# Mutating a minibinder against a DUF6883 protein

A tyrosine near the end of the target's chain sits on a strand among hydrophobic neighbours, in a site that also takes in a helical stretch rich in charged residues. The target is a DUF6883 domain-containing protein from Nostocales, and the binder is a helical miniprotein of 87 residues.

Target sequence: MKLPNPECAIVEIDKIAGYCLNPEHPEGKHKARVFKSALDLDLDDAEELQAILLQAVVNYDAIPGKRNPYGQKYIIDFPLNRSDKQAIIQSVWIVLNNEGFPRLVTCYVI

Starting binder: SLEKLREKAVKQVNKMAERTGSKDIKDMNDNLEDASDEVTLRFLKAAVNLMNAYVEDENDPKIKKLLKKLKKIMKEFEEELEEEESQ

Structure prediction before any mutation:
Amino acid sequence: MKLPNPECAIVEIDKIAGYCLNPEHPEGKHKARVFKSALDLDLDDAEELQAILLQAVVNYDAIPGKRNPYGQKYIIDFPLNRSDKQAIIQSVWIVLNNEGFPRLVTCYVI
Amino acid sequence: SLEKLREKAVKQVNKMAERTGSKDIKDMNDNLEDASDEVTLRFLKAAVNLMNAYVEDENDPKIKKLLKKLKKIMKEFEEELEEEESQ
Repeated sequence: MKLPNPECAIVEIDKIAGYCLNPEHPEGKHKARVFKSALDLDLDDAEELQAILLQAVVNYDAIPGKRNPYGQKYIIDFPLNRSDKQAIIQSVWIVLNNEGFPRLVTCYVI
Repeated sequence: SLEKLREKAVKQVNKMAERTGSKDIKDMNDNLEDASDEVTLRFLKAAVNLMNAYVEDENDPKIKKLLKKLKKIMKEFEEELEEEESQ
């Protein structure tokens, strides 16, 4: 199924540049290294990854994950071809109870 | 059974989260509880991939051992799931 209002989805650039692709983050650096090795994505590509995730929420089906007191989580796994490399990106989204659109929780290569 | 493999996976990923202090691995483990078979496999793949990065970056023998066990659980889960889908 598609998420509600996928064109209204929010991907905060700080989650991408400040964590997922940030080689200086004490925890996120491990994700960042995998993004670099698997897809040649690094910190300079943060806006590109943001756009990729926003397109994925429109184009790919989601499966429901865990519900928590704040909202319903969903998972979108999608393929990405980049720099002659291919990998699957897992993206985790939440639709908060008081909202009607997806917010990115996190992403990583699987 | 797939349910027993999921229970083993939840325990194993919890040990990995405790050893690494990783919020990402903790969140993956939380999403594994009561998960469908498809969701379970998706988060197992994520946990294995991230833990490979931890092994390479930190070279911790305990993390390496935990990862080896999780890879075995994931292989068994994936094989059993494929057998069920081919019936």

All structures and binding outcomes here come from computation, and only experiments could confirm them. Each mutant is made from the incumbent, the best design so far, and compared with it.

## 1. E33G

Glu33, in a binder loop, only grazes the target's Lys66. What happens when glycine replaces it?

Result: The mutant is a poorer predicted binder, and the starting design stays. Gly33 has no lasting target contact, and the binder's Val39, Arg42 and Phe43 lose contacts with the target's Ile75, Gln90 and Val92, respectively. Removing the acid may loosen the loop and the helix after it.

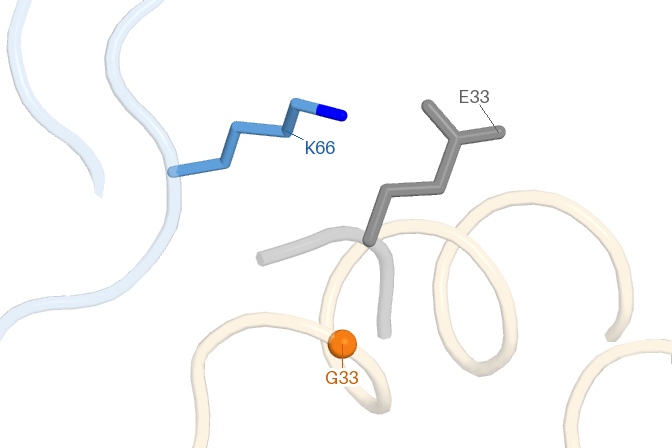
E33G near the target's Lys66, with the old side chain gray, the new one orange and target residues blue. Here and below, any dashes link polar atoms that lie close in one sampled model; the description keeps to bonds found in a majority of the models.

## 2. R42N

Arg42, on binder helix 3, lies against the target's Ile63, forms a salt bridge with Asp77 and makes a backbone hydrogen bond to Gln90. How does a shorter, neutral asparagine compare?

Result: R42N is a better predicted binder and becomes the incumbent. Asn42 hydrogen-bonds to Asp77 and touches the target's Ile110. The binder's Lys45 also reaches Ile110, and its Asn49 bonds to the backbone of target Val109. Some packing elsewhere is lost, but the smaller residue may let helix 3 settle against the target's last strand.

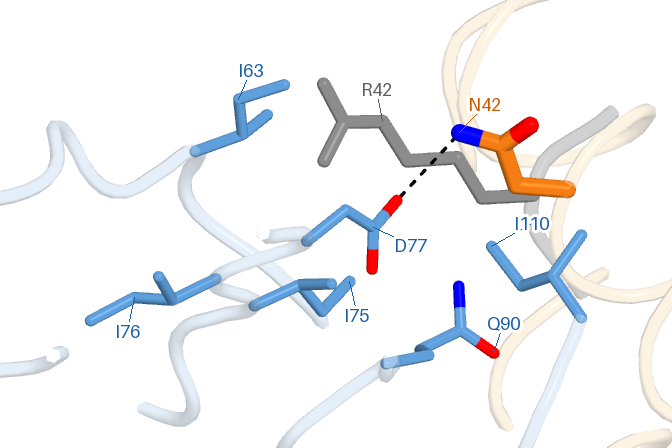
R42N with the target's Ile63, Asp77, Gln90 and Ile110.

## 3. D57Y

Asp57, at the end of binder helix 3, touches and hydrogen-bonds to the target's His30 and pairs with Arg33. What does tyrosine do here?

Result: It gives a poorer predicted binder, so Asp57 stays. Tyr57 rests against the target's Lys29, His30 and Arg33, but the hydrogen bond and salt bridge are gone. Extra packing probably cannot replace a negative charge beside this basic patch.

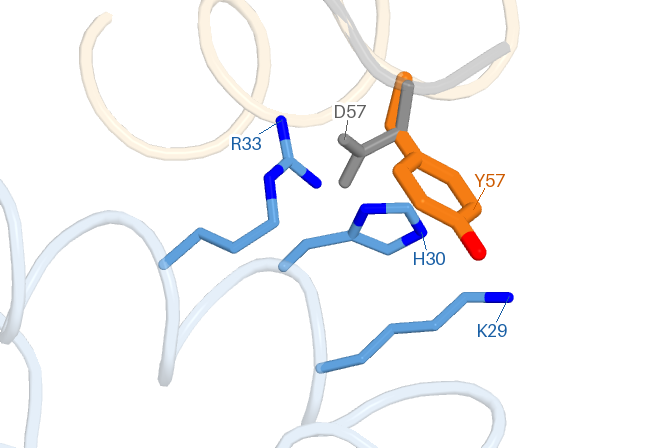
D57Y with the target's Lys29, His30 and Arg33.

## 4. D57E

Glutamate keeps the charge of binder Asp57 and adds a methylene group. How does it fare where aspartate meets the target's His30 and Arg33?

Result: This mutant is a better predicted binder and is carried forward. Glu57 still touches His30 and forms a salt bridge with target Lys29, while binder Ala53 gains a backbone hydrogen bond to Arg33. The longer reach may fit the acid more comfortably among the basic residues.

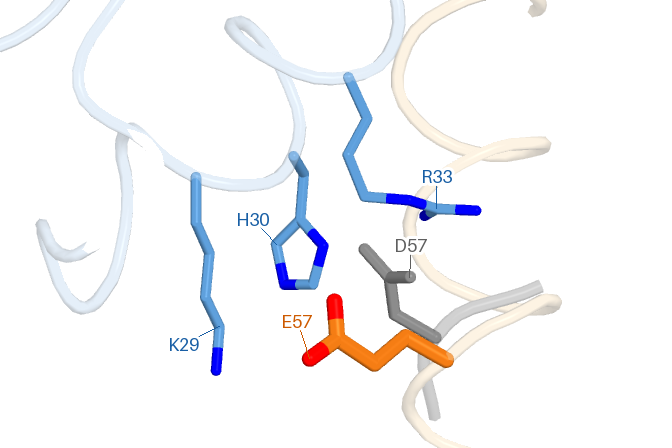
D57E with the target's Lys29, His30 and Arg33.

## 5. N49L

Asn49, on binder helix 3, hydrogen-bonds to the backbone of the target's Val109 and Ile110. What follows from putting leucine beside these hydrophobic residues?

Result: The incumbent stands, as N49L is a poorer predicted binder. Leu49 nestles against the target's Val34, Val109 and Ile110, but its side chain cannot hydrogen-bond. The target's backbone here seems to need a polar partner.

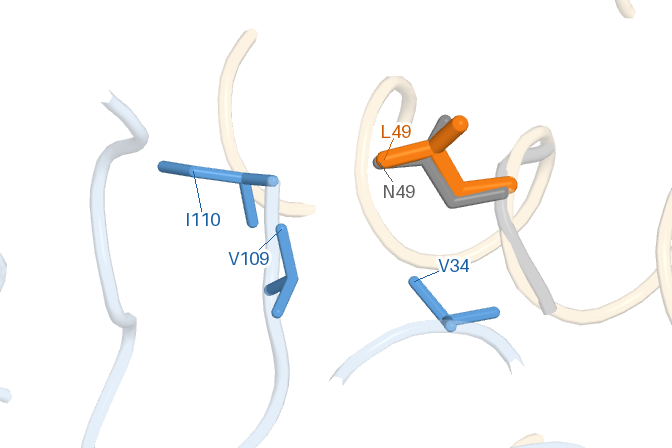
N49L with the target's Val34, Val109 and Ile110.

## 6. K23Y

Lys23, on binder helix 2, makes a backbone hydrogen bond to the target's Glu27. Does a change to tyrosine matter?

Result: The mutant is a comparable predicted binder and is not kept. Tyr23 makes the same bond, and binder Asp24 adds a backbone hydrogen bond to target Tyr108. A main-chain contact probably depends little on the side chain.

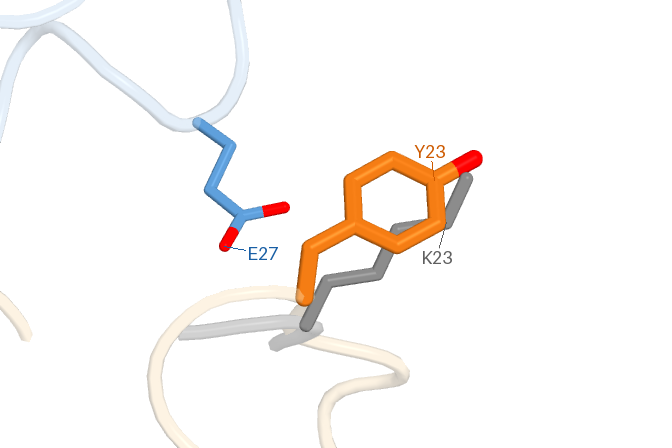
K23Y with the target's Glu27.

## 7. M28I

Met28, on binder helix 2, leans on the target's Tyr108. How does branched isoleucine compare with flexible methionine?

Result: A better predicted binder emerges, and M28I joins the incumbent. Ile28 still meets Tyr108, and binder Leu50 shifts from target His30 to Tyr108, although binder Asn49 loses its bond to the Ile110 backbone. The more rigid side chain may organize the packing around the tyrosine.

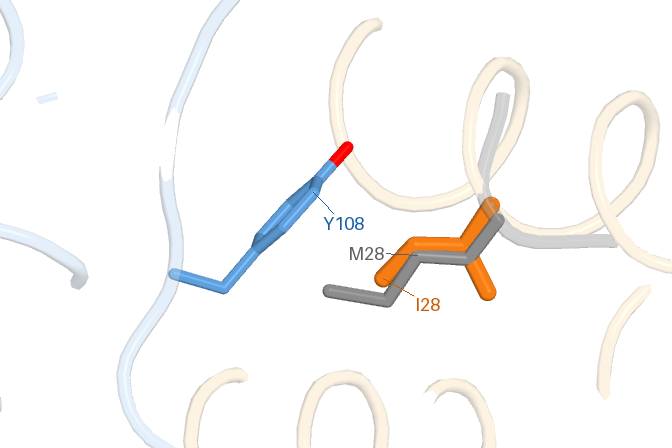
M28I with the target's Tyr108.

## 8. D24F

Asp24, on binder helix 2, hydrogen-bonds to the target's Tyr19, touches Tyr108 and forms a salt bridge with Lys31. It also makes a backbone hydrogen bond to Glu27, whose like charge lies close. What if phenylalanine takes its place?

Result: D24F is a far poorer predicted binder and is discarded. It cannot be placed reliably on the target, so its contacts are unknown. A bulky nonpolar ring presumably cannot satisfy Tyr19 and Lys31 as the carboxylate does.

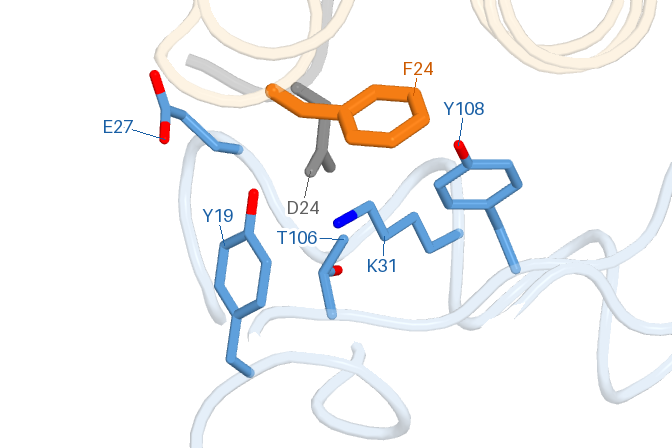
D24F with the target's Tyr19, Glu27, Lys31 and Tyr108.

## 9. L50I

Leu50, on binder helix 3, now sits against the target's Lys31 and Tyr108. What does its isomer isoleucine change?

Result: The mutant is neither a better nor a poorer predicted binder, and Leu50 stays. Ile50 keeps both partners, suggesting that either shape fits. Binder Asn49 gains contact with target Val34, while binder residues 22 to 24 lose their hydrogen bonds to Glu27.

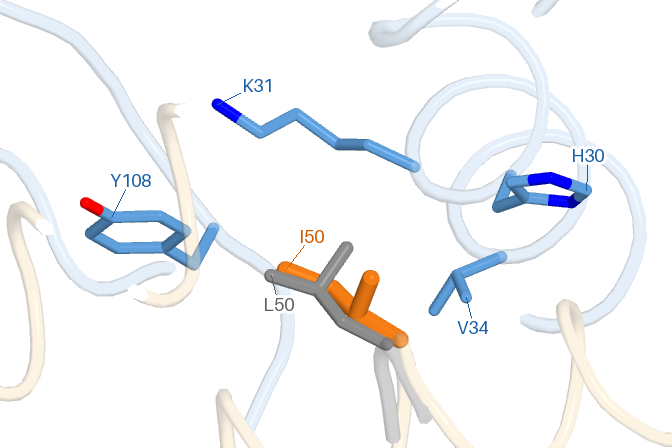
L50I with the target's His30, Lys31, Val34 and Tyr108.

## 10. D30Y

Asp30, on binder helix 2, hardly reaches the target's Lys66. How does a larger tyrosine fare?

Result: It makes a similar predicted binder, leaving the incumbent in place. Tyr30 lies against Lys66, but the binder's Ser22 and Asp24 lose hydrogen bonds to target Glu27. The gain and losses may cancel.

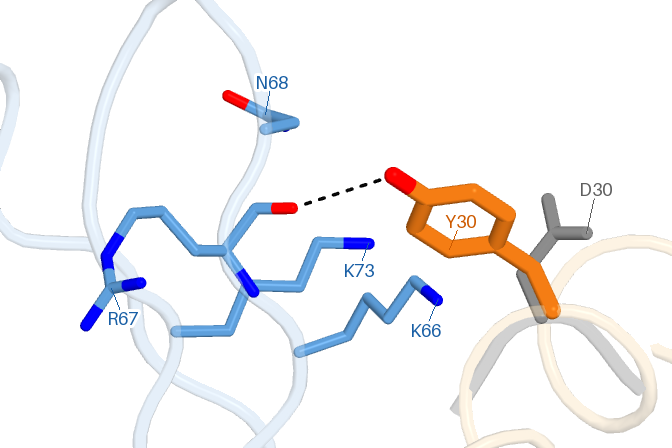
D30Y with the target's Lys66, Arg67, Asn68 and Lys73.

## 11. E33I

In the current incumbent, the loop residue Glu33 forms a salt bridge with the target's Lys66. What is the effect of isoleucine?

Result: E33I is a far poorer predicted binder and is dropped. Ile33 finds no stable partner, and binder Phe43 leaves target Val92, although other binder residues pick up contacts with Lys66 and Lys73. Glycine also costs the Val92 contact, so the glutamate may help hold helix 3 in position.

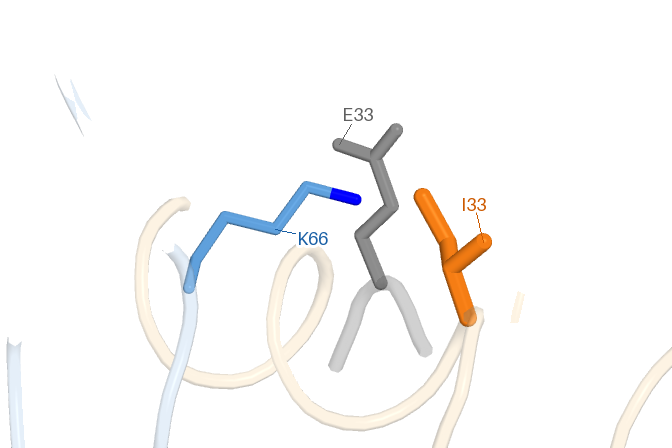
E33I with the target's Lys66.

## 12. K23R

Binder Lys23 meets the target's Glu27 through a backbone hydrogen bond. Does arginine, another basic residue, behave differently?

Result: The two are about equal as predicted binders, so lysine remains. Arg23 keeps the bond and adds nothing, again suggesting that this side chain contributes little.

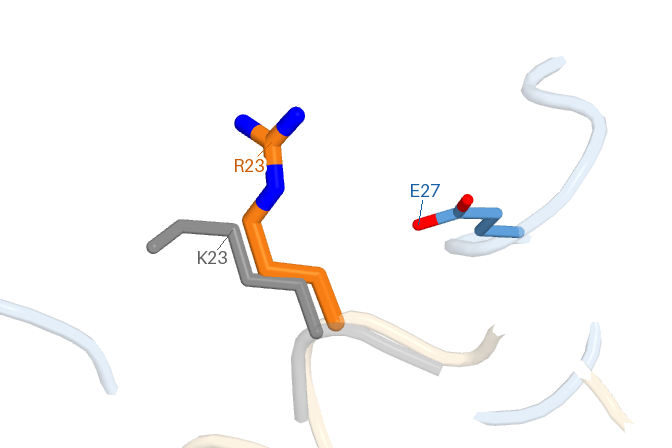
K23R with the target's Glu27.

## 13. K45R

Lys45, on binder helix 3, rests on the target's Ile110. What does arginine do at this position?

Result: Predicted binding is essentially unchanged, as is the incumbent. Arg45 also rests on Ile110, probably because both residues offer an aliphatic stem.

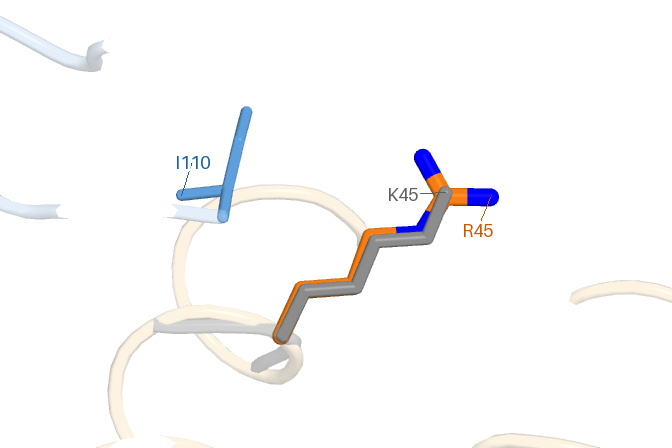
K45R with the target's Ile110.

## 14. E57D

Binder Glu57 now touches the target's His30 and pairs with Arg33. With M28I in place, how does a return to aspartate fare?

Result: The reversion is a poorer predicted binder, and Glu57 stays. Asp57 keeps both contacts and hydrogen-bonds to His30, but binder Ala53 loses its bond to Arg33, and binder Glu58 its salt bridge with target Lys29. Glutamate's advantage may lie in how it lets its neighbours sit.

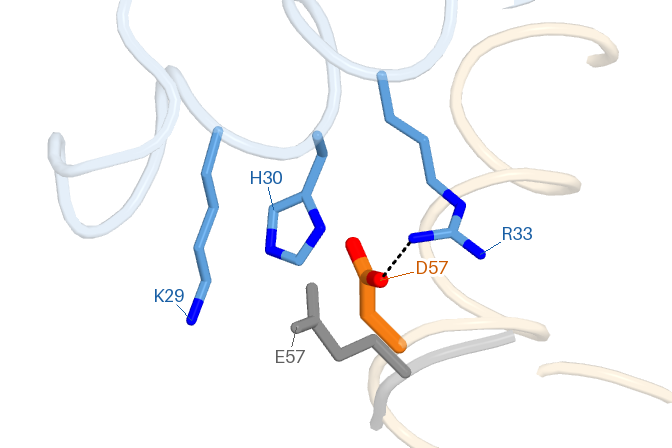
E57D with the target's Lys29, His30 and Arg33.

## 15. N42Y

Binder Asn42 hydrogen-bonds to the target's Asp77 and touches Ile110. What happens with tyrosine, which offers both a ring and a hydroxyl?

Result: This is a far poorer predicted binder, so Asn42 is retained. Tyr42 touches Ile110 but makes no bond to Asp77. The binder's Phe43, Lys45 and Asn49 lose contacts with the target's Val92, Ile110 and Val109, respectively. Despite gains elsewhere, the bulky ring probably displaces helix 3 from the strands.

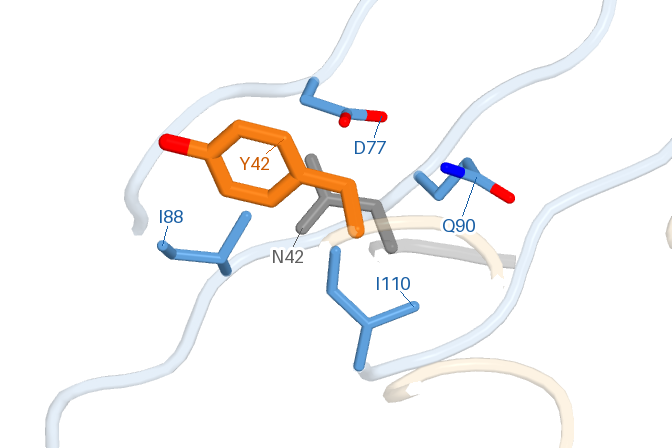
N42Y with the target's Asp77, Ile88, Gln90 and Ile110.

## 16. D24R

Binder Asp24 engages the target's Tyr19 and Lys31 while lying near the negative Glu27. What does reversing its charge do?

Result: Arginine yields a far poorer predicted binder and is not adopted. No dependable model of the complex emerges. A long, positive side chain would likely repel Lys31 and disturb the bond to Tyr19, outweighing any attraction to Glu27.

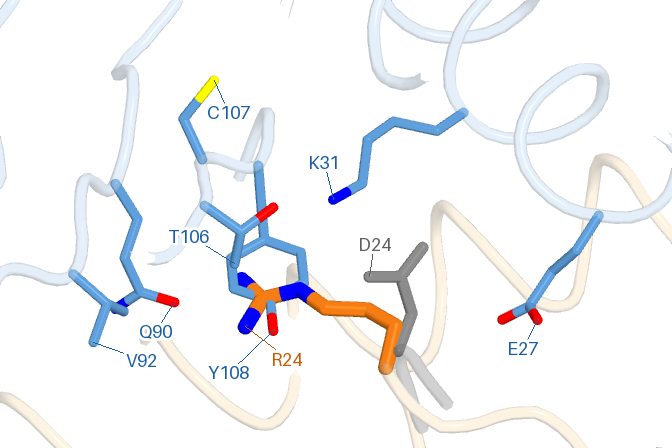
D24R laid onto the earlier design's pose, with the target's Glu27, Lys31, Thr106 and Tyr108.

## 17. E58R

Glu58, in the loop after binder helix 3, pairs with the target's Lys29 and touches His30. How does arginine compare?

Result: E58R is a far poorer predicted binder, and the incumbent holds. Arg58 makes no persistent contact. Distant contacts also rearrange, with some gained and others lost at the target's Val92, Tyr108 and Val109. Repulsion from the basic patch may shift the whole binder.

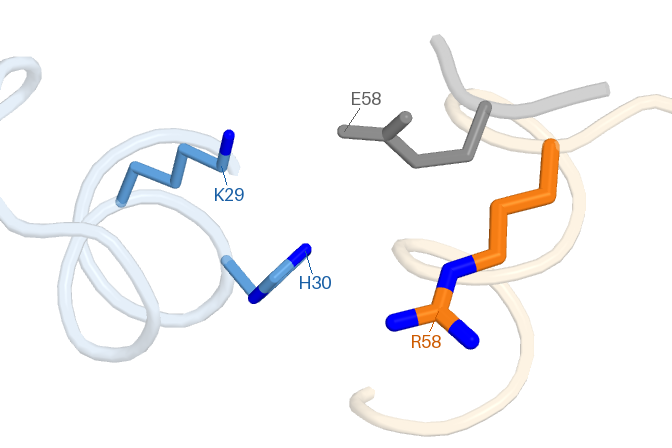
E58R with the target's Lys29 and His30.

## 18. D24Y

Binder Asp24 hydrogen-bonds to the target's Tyr19 and pairs with Lys31. How does tyrosine, uncharged but able to hydrogen-bond, fare there?

Result: The mutant is a far poorer predicted binder and is set aside. Tyr24 presses against the target's Tyr19, Glu27, Gly28 and Lys31 without the aspartate's hydrogen bonds or salt bridge. As with phenylalanine and arginine, the likely cause is the loss of a small acid, though size and charge are not tested separately.

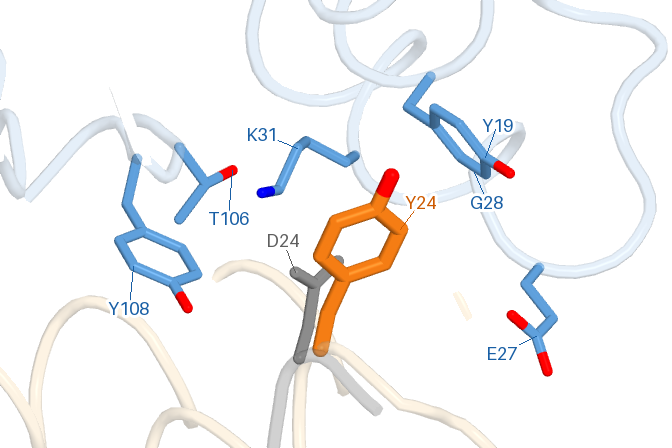
D24Y with the target's Tyr19, Glu27, Gly28 and Lys31.

## The final design

The best design carries M28I, R42N and D57E. It is a far better predicted binder than the start, and its interface is modelled with confidence.

Final binder: SLEKLREKAVKQVNKMAERTGSKDIKDINDNLEDASDEVTLNFLKAAVNLMNAYVEEENDPKIKKLLKKLKKIMKEFEEELEEEESQ

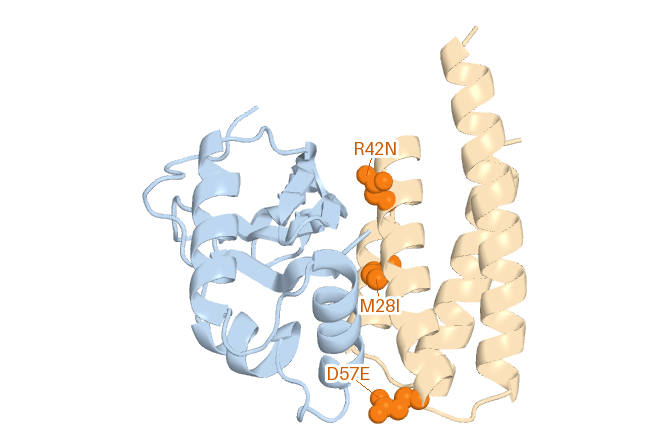
The final complex, with the target pale blue, the binder pale orange and the side chains from M28I, R42N and D57E as orange spheres.

## What this target wants from a binder

The predictions favor acids facing the target's basic residues. Binder Asp24 serves Lys31 and Tyr19, Glu33 pairs with Lys66, and Glu57 and Glu58 meet the patch formed by Lys29, His30 and Arg33. At position 57, glutamate is preferred to aspartate.

Along the target's strands, they favor compact polar residues beside hydrophobic packing. Binder Asn42 bonds to Asp77, and Asn49 to the Val109 backbone. The binder's Ile28 and Leu50 cover Tyr108, with isoleucine doing about as well at 50. Binder Phe43 lies over Ile75, Gln90 and Val92, though no mutation tests it. Binder positions 23, 30 and 45 tolerate the substitutions tried, without predicted gain.

The binder changes to avoid, by these predictions, are large replacements for Asp24, bulk at 42, loss of the acid at 33 and a positive charge at 58. Trading a hydrogen bond or salt bridge for broader packing, as at 24, 49 and 57, gives a poorer predicted binder.